Side-chain replacements in a minibinder against phosphoenolpyruvate guanylyltransferase

The target is phosphoenolpyruvate guanylyltransferase from a Chloroflexota bacterium.

Target sequence: MTLAIVVPVKSPKRAKQRLDSVMSEPERSRLATAMARDVFAVVAKFDEAARFVVSDDPDVLAEGRQFGLEPVEDRAGQGQSAAVGQGFTLAWERGFPVALTIPGDVPGITISELRRFSDYRREIEVLLAPDRGRIGTNGLRLAPPHAISLAFGEDSFNLHRAAAARANRSFAVLEVEGLRYDLDTPDDVVAFIRLGRETATLELLRELNVLDRVLAATPPHA

Starting binder sequence: MTFEERIRNAGSMDEFLDLLTETLKNYREFLARVRGDSDDARRELREFVRLFEALREQFARLKAMQ

Folding the sequences together gives this model.
Amino acid sequence: MTLAIVVPVKSPKRAKQRLDSVMSEPERSRLATAMARDVFAVVAKFDEAARFVVSDDPDVLAEGRQFGLEPVEDRAGQGQSAAVGQGFTLAWERGFPVALTIPGDVPGITISELRRFSDYRREIEVLLAPDRGRIGTNGLRLAPPHAISLAFGEDSFNLHRAAAARANRSFAVLEVEGLRYDLDTPDDVVAFIRLGRETATLELLRELNVLDRVLAATPPHA
Amino acid sequence: MTFEERIRNAGSMDEFLDLLTETLKNYREFLARVRGDSDDARRELREFVRLFEALREQFARLKAMQ
């Protein structure tokens, strides 16, 4: 195996606070769990790669293990960059020349899209799949796993591009449709429903009548 | 055809969701660039309120057709 895939997942217990206008805390926890399961099911199909789930929540680790991902305890609890960095360090220690990460909140990802992201221009040292707005990072493939410093979060597209330039690494962007749809805000949820990919996440959003709630709650606070 | 008229003429849930997604995106961008209370900002906000009312009404009509 030449590839390690790392899926960082935060505890669903405090998940998706930007959805509080349309979903209760228990409903947001159910959503985070459904999204993680949709991602795990797809990542598990990539059986030619080593596959890791990184989390500080033992229930998340147990769930990832049930899908066939190797659990990695997030020892630091210091956010996405630290969690992914821990998984990428482990991948390098195990001799993987390439590491790839996608988050647990892109439930629309498909196995064909994940394989395309893995296989695209293998000579590129830093490959980035942006979010829908092209301001964040919903996929990052590094060869080697330490090719750049990680900077997930606000403006991470530009931060990762700048990190590649500072480290003199080749850099490319690949638009991956399923990775454009991370669910964080009510408008992200609507965009995901419009995407229409059959997932446990979409079934839950239909069950909860989330479109009705978004329309009732909009306009949001100024 | 005005954007509001496009909303009210959306005959399918797919067309409706396209227009809802576009309206939400434009509203978020408006909120991000507003730099205080002005006549232009208040006028633009009233336009968004009108659009969301149209969206709610059209959604109710599409649901009634199911």

All structures and effects on binding described here are computed, not measured.

What happens when the starting binder receives V49Q, in its third helix?

Prediction: The modelled interface improves greatly, and this variant becomes the parent, the design on which further replacements are made. Valine and glutamine both only graze the target's P219, although the binder's R28 now settles against the target's D187. These contacts hardly explain so large an effect. One possibility is that valine, which branches close to the backbone, is poorly suited to this helix.

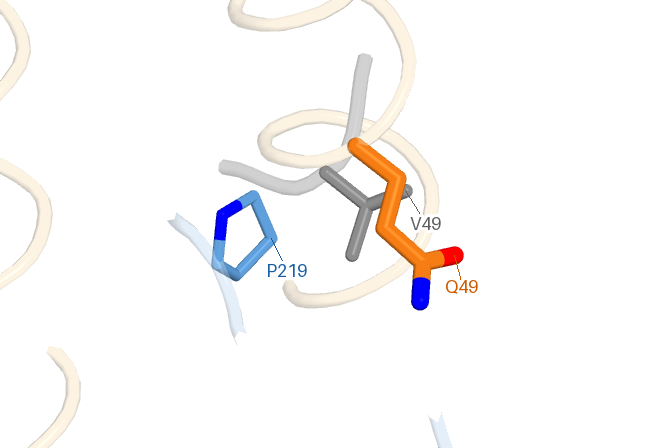
V49Q beside the target's P219, with the old side chain in gray, the new one in orange and the target in blue. Throughout, dashed lines are the polar contacts of just the one model drawn; the description keeps to bonds found in a majority of the models.

How does the binder respond to F52I, a turn further along the same helix?

Prediction: The modelled interaction gets much weaker, so the parent keeps F52. The phenylalanine ring lies against T218 and P219 in a target loop, whereas isoleucine reaches only T218. Aromatic rings often stack well on proline, and losing that pairing probably accounts for the cost.

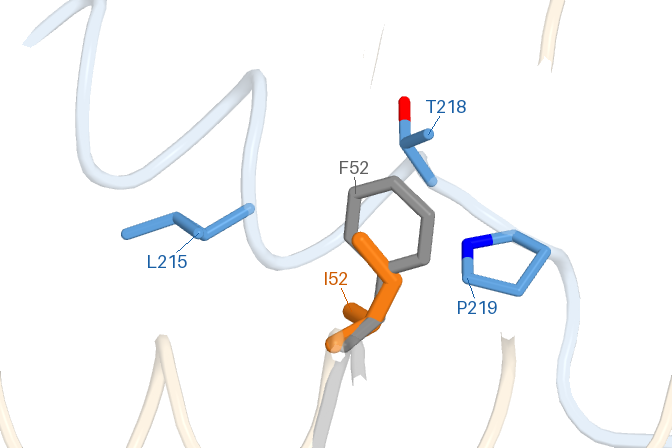
F52I with the target's L215, T218 and P219.

What comes of reversing a charge near the binder's C-terminus with K63E?

Prediction: Computed binding is essentially unchanged, and K63 stays. Lysine forms a salt bridge with the target's D212, while glutamate puts a negative charge beside it. The contacts would suggest a penalty, so this pairing may contribute little, perhaps because water screens the charges.

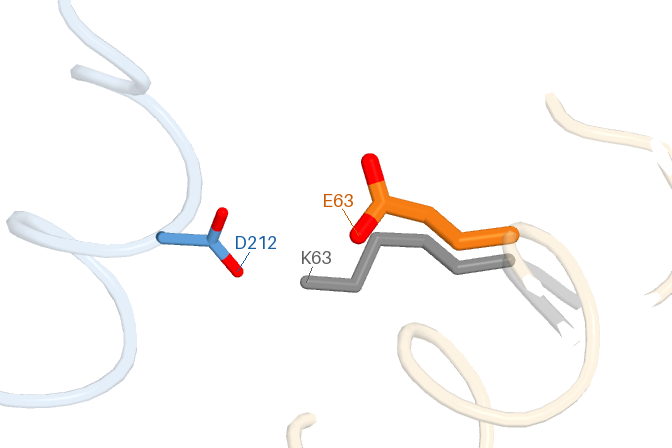
K63E next to the target's D212.

What is the effect of F16W, in the binder's second helix?

Prediction: The replacement is computed to be unfavorable and is dropped. Either ring rests on the target's L215, but with tryptophan present the binder's L20 loses its own contact with that leucine. The larger ring seems to disturb the hydrophobic packing around it without finding a new partner.

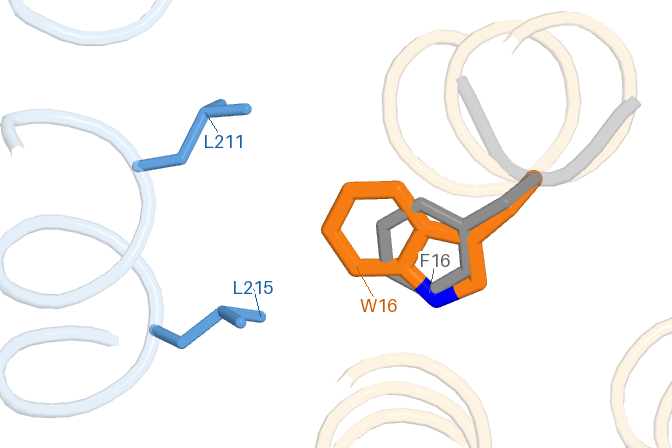
F16W with the target's L211 and L215.

How does L17W fare at the neighboring binder position?

Prediction: The modelled interface deteriorates, and the parent retains L17. Leucine sits against the target's R194 and L211. Tryptophan keeps both, reaches the target's I193 and adds a backbone hydrogen bond with R194. Elsewhere, the binder's T21 hydrogen-bonds to R194, and its L45 and Q49 meet the target's P219. However, binder residues F16 and L24 part from target residues L215 and D187, respectively, suggesting that the extra bulk shifts the overall fit.

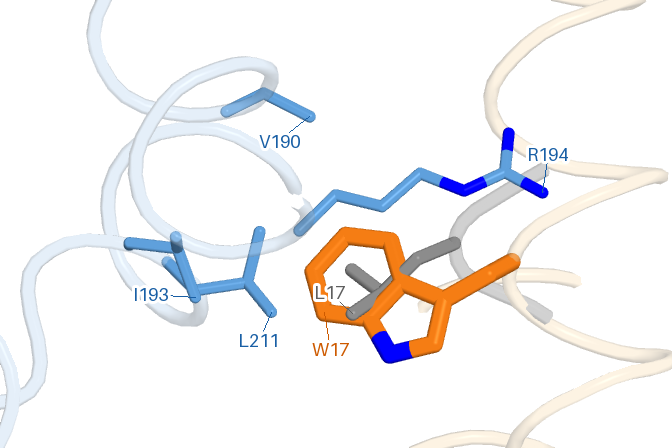
L17W among the target's V190, I193, R194 and L211.

What does D14N do, near the start of the binder's second helix?

Prediction: It is expected to enhance affinity and joins V49Q in the parent. Aspartate has no lasting contact with the target, while asparagine lies against the target's R194. The binder's L24 also gains contact with the target's T218. Since a negative charge is removed near an arginine, the benefit more plausibly comes from closer seating than from charge attraction.

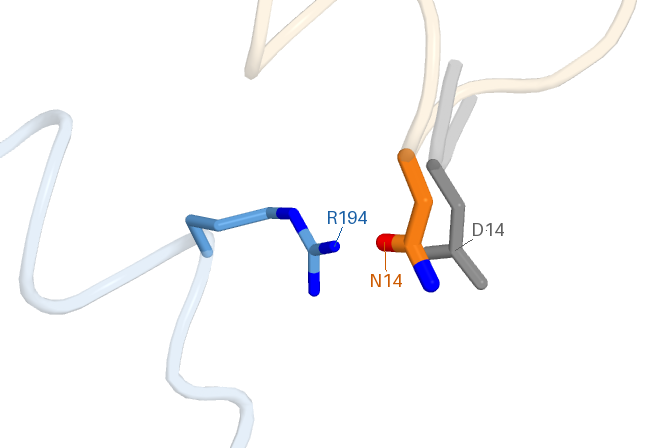
D14N beside the target's R194.

What follows from L24Q, further along that helix?

Prediction: The modelled interface deteriorates sharply, and the replacement is set aside. Leucine touches the target's D187, V190 and T218. Glutamine stays against D187 and hydrogen-bonds to it but gives up the others, and the binder's Y27 also loses T218. The new polar bond apparently cannot repay the lost nonpolar packing.

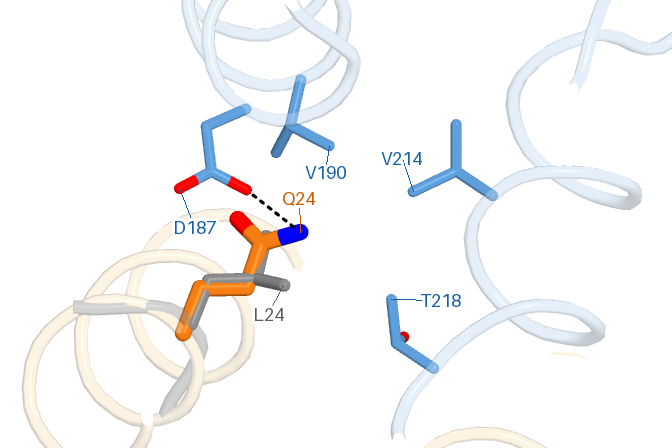
L24Q with the target's D187, V190, V214 and T218.

What if Q49F puts an aromatic ring at binder position 49?

Prediction: The modelled interaction is about as strong as before, so Q49 remains. Glutamine only brushes the target's P219 and A222, whereas phenylalanine makes fuller contact with both. Extra packing near the end of the target chain appears to be worth little from this position.

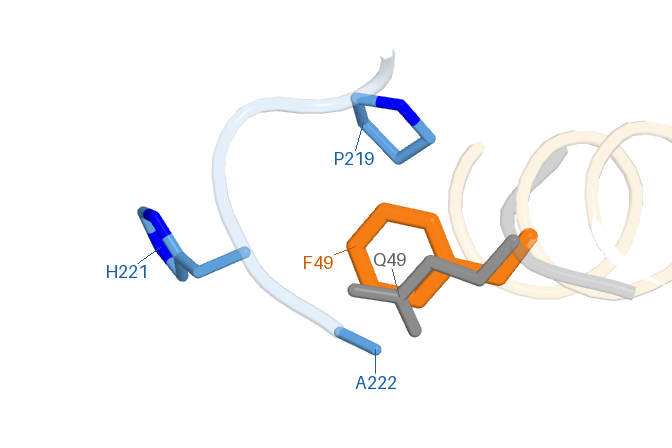
Q49F near the target's P219, H221 and A222.

How does the binder fare with L17F?

Prediction: This replacement is expected to reduce affinity and is not kept. The ring adds the target's V190 and I193 to leucine's partners, R194 and L211. The binder's L45 and Q49 also reach the target's P219, and its R56 reaches A216. In exchange, binder residues N14, F16 and L24 lose contact with the target's R194, L215 and T218, respectively. As with tryptophan, an aromatic ring here seems to gain contacts at its neighbors' expense.

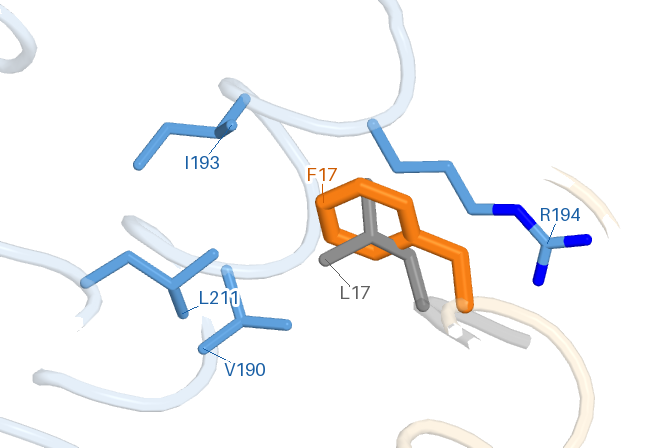
L17F among the target's V190, I193, R194 and L211.

What happens when Q49K adds a positive charge to the binder?

Prediction: Expected affinity holds steady, and the parent is unchanged. Lysine leans on the target's P219, where glutamine only skims P219 and A222. Neither target side chain offers a charge to pair with, and the closer contact brings no evident benefit.

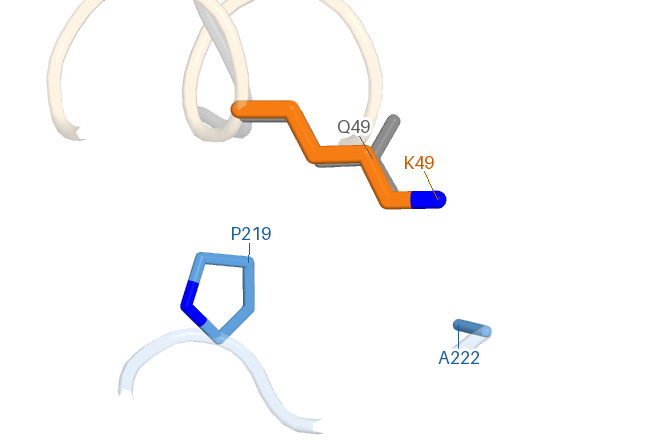
Q49K with the target's P219 and A222.

What does F52I do in a parent that now includes D14N?

Prediction: It is computed to be strongly unfavorable here too, and F52 stays. Isoleucine again holds the target's T218 but loses P219. The binder's R56 gains a hydrogen bond to the backbone of the target's A216, while its L24 loses V190. The loss of P219 is common to both trials, which supports a role for the ring against that proline.

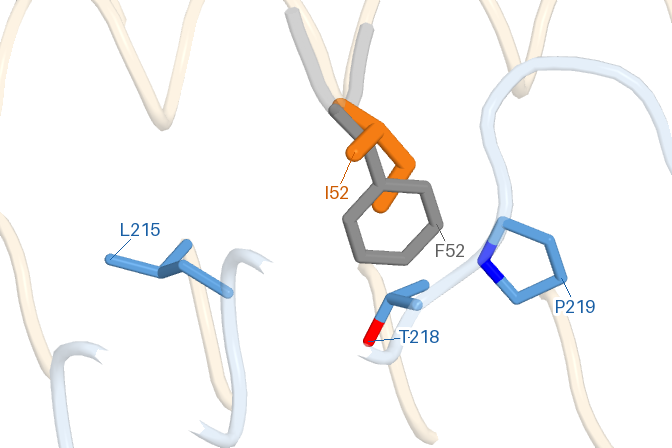
F52I shown with the target's L215, T218 and P219.

What is the result of L24S in the binder?

Prediction: The modelled interaction gets far weaker, so leucine is retained. Where leucine spans the target's D187, V190 and T218, serine scarcely reaches D187, and the binder's Y27 again separates from T218. This small polar side chain probably leaves the space that leucine occupies unfilled.

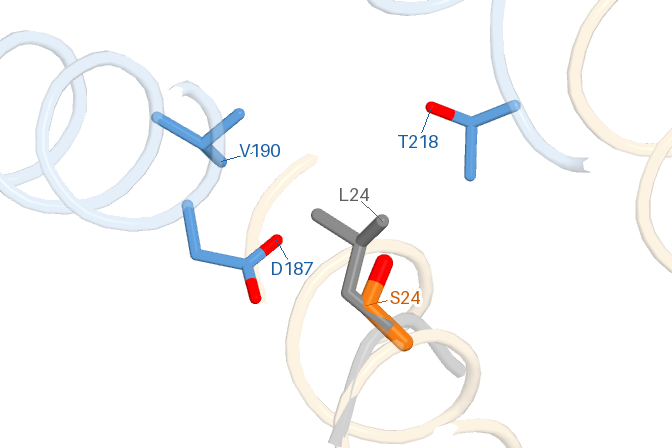
L24S with the target's D187, V190 and T218.

How does F59R, in the binder's third helix, affect the interface?

Prediction: The replacement is computed to be roughly neutral and is not adopted. Phenylalanine lies across the target's L211, D212 and L215. Arginine keeps L215 and forms a salt bridge with D212 but lets go of L211, so the polar gain may simply offset the lost packing.

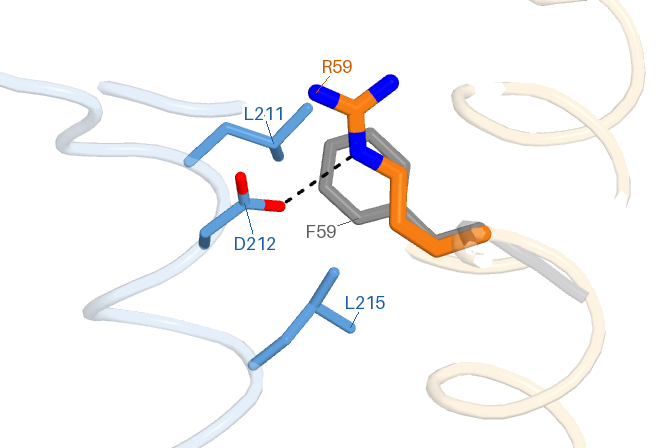
F59R with the target's L211, D212 and L215.

What happens when R28K exchanges one basic binder residue for another?

Prediction: It is expected to reduce affinity substantially, and the parent keeps R28. Arginine both rests against the target's D187 and forms a salt bridge with it, whereas lysine makes only glancing contact. Positive charge alone seems insufficient: arginine's longer reach and flat guanidinium group probably provide the geometry needed to engage this carboxylate.

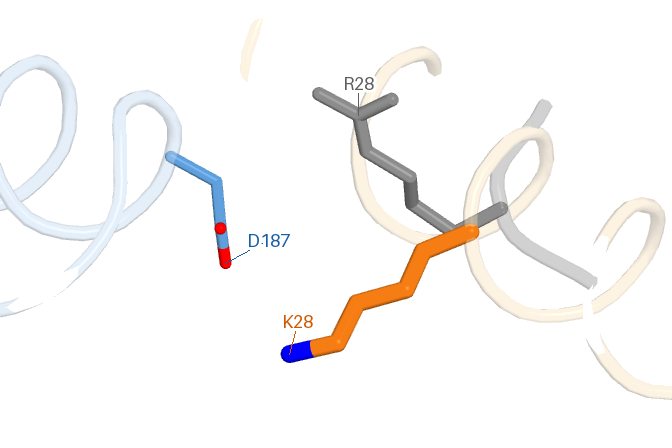
R28K beside the target's D187.

What comes of Q49A in the binder?

Prediction: The modelled interface is about as good as the parent's, and Q49 is retained. Glutamine lightly touches the target's P219 and A222, and alanine keeps only a faint contact with A222. Since alanine, lysine, phenylalanine and glutamine perform alike, the earlier gain likely comes from removing valine.

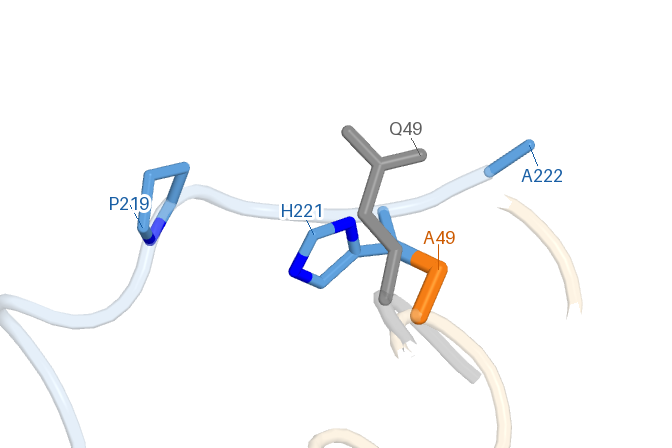
Q49A near the target's P219, H221 and A222.

How does the binder respond to L24K?

Prediction: The modelled interface deteriorates markedly, and L24 stays. Lysine forms a salt bridge with the target's D187 but abandons leucine's contacts with V190 and T218. The binder's Y27 trades the target's T218 for P220. Glutamine, serine and lysine all shed similar packing, which points to a need for a hydrophobic side chain despite the nearby aspartate.

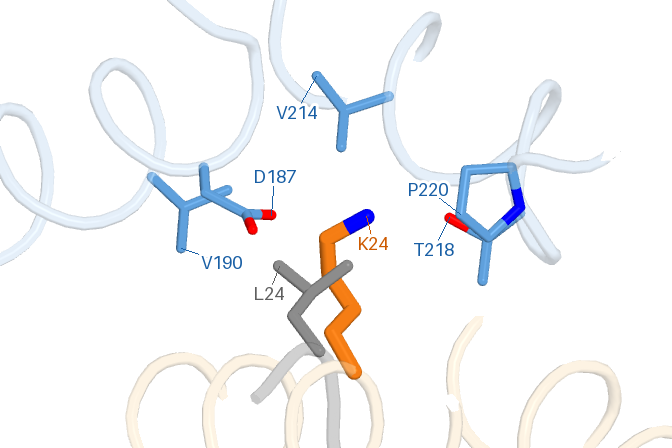
L24K with the target's D187, V190, V214, T218 and P220.

What is the effect of R56M, in the binder's third helix?

Prediction: It is computed to be highly unfavorable and is discarded. Arginine lies along the target's L215 and hydrogen-bonds to the backbone of L215 and T218. Methionine preserves the nonpolar contact but cannot donate those bonds, so they are probably the main contribution of this position.

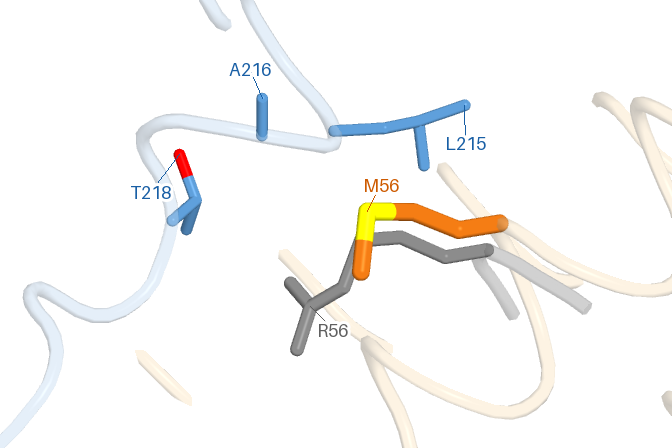
R56M with the target's L215, A216 and T218.

What happens when F59Y adds a hydroxyl group to the binder's ring?

Prediction: The modelled interaction gets stronger, and the replacement is carried forward. Tyrosine preserves phenylalanine's contacts with the target's L211, D212 and L215 and adds a hydrogen bond to D212. Binder residues L17, L24 and K25 also gain contact with the target's V190, V214 and D187, respectively. Unlike arginine, tyrosine engages D212 without giving up L211, which may explain its advantage.

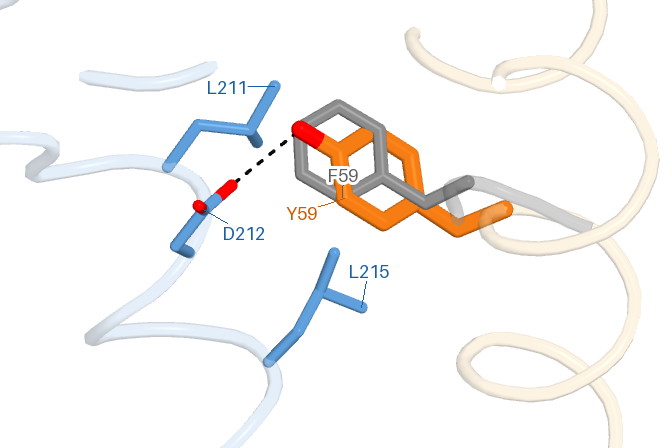
F59Y with the target's L211, D212 and L215.

The best design overall is D14N/V49Q/F59Y, whose modelled interface is much improved over the start and is predicted with confidence.

Final binder sequence: MTFEERIRNAGSMNEFLDLLTETLKNYREFLARVRGDSDDARRELREFQRLFEALREQYARLKAMQ

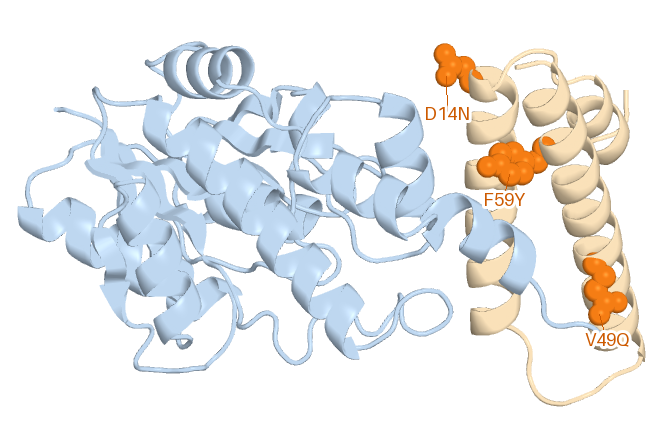
The whole final complex, with the target in pale blue, the binder in pale orange and the side chains of D14N/V49Q/F59Y as orange spheres.

What does this target want from a binder?

The predictions favor hydrophobic side chains of the appropriate size on the binder's second and third helices, covering the target's V190, L211, L215, T218 and P219. On the binder, that means leucine at 24 and a phenylalanine ring at 52 above all, supported by phenylalanine at 16 and leucine at 17. Polar anchors appear similarly important: the binder's R28 pairs with the target's D187, and its R56 bonds to the target backbone at L215 and T218. Tyrosine at binder position 59, facing the target's D212, and asparagine at 14, facing R194, bring further predicted gains.

The predictions disfavor larger aromatic side chains at binder positions 16 and 17, polar or charged residues at 24, lysine at 28, valine at 49, isoleucine at 52 and the loss of hydrogen-bond donors at 56. Position 49 accepts all the other residues tried, and 63 tolerates either charge. In these models, a new polar bond pays off when the existing packing survives alongside it.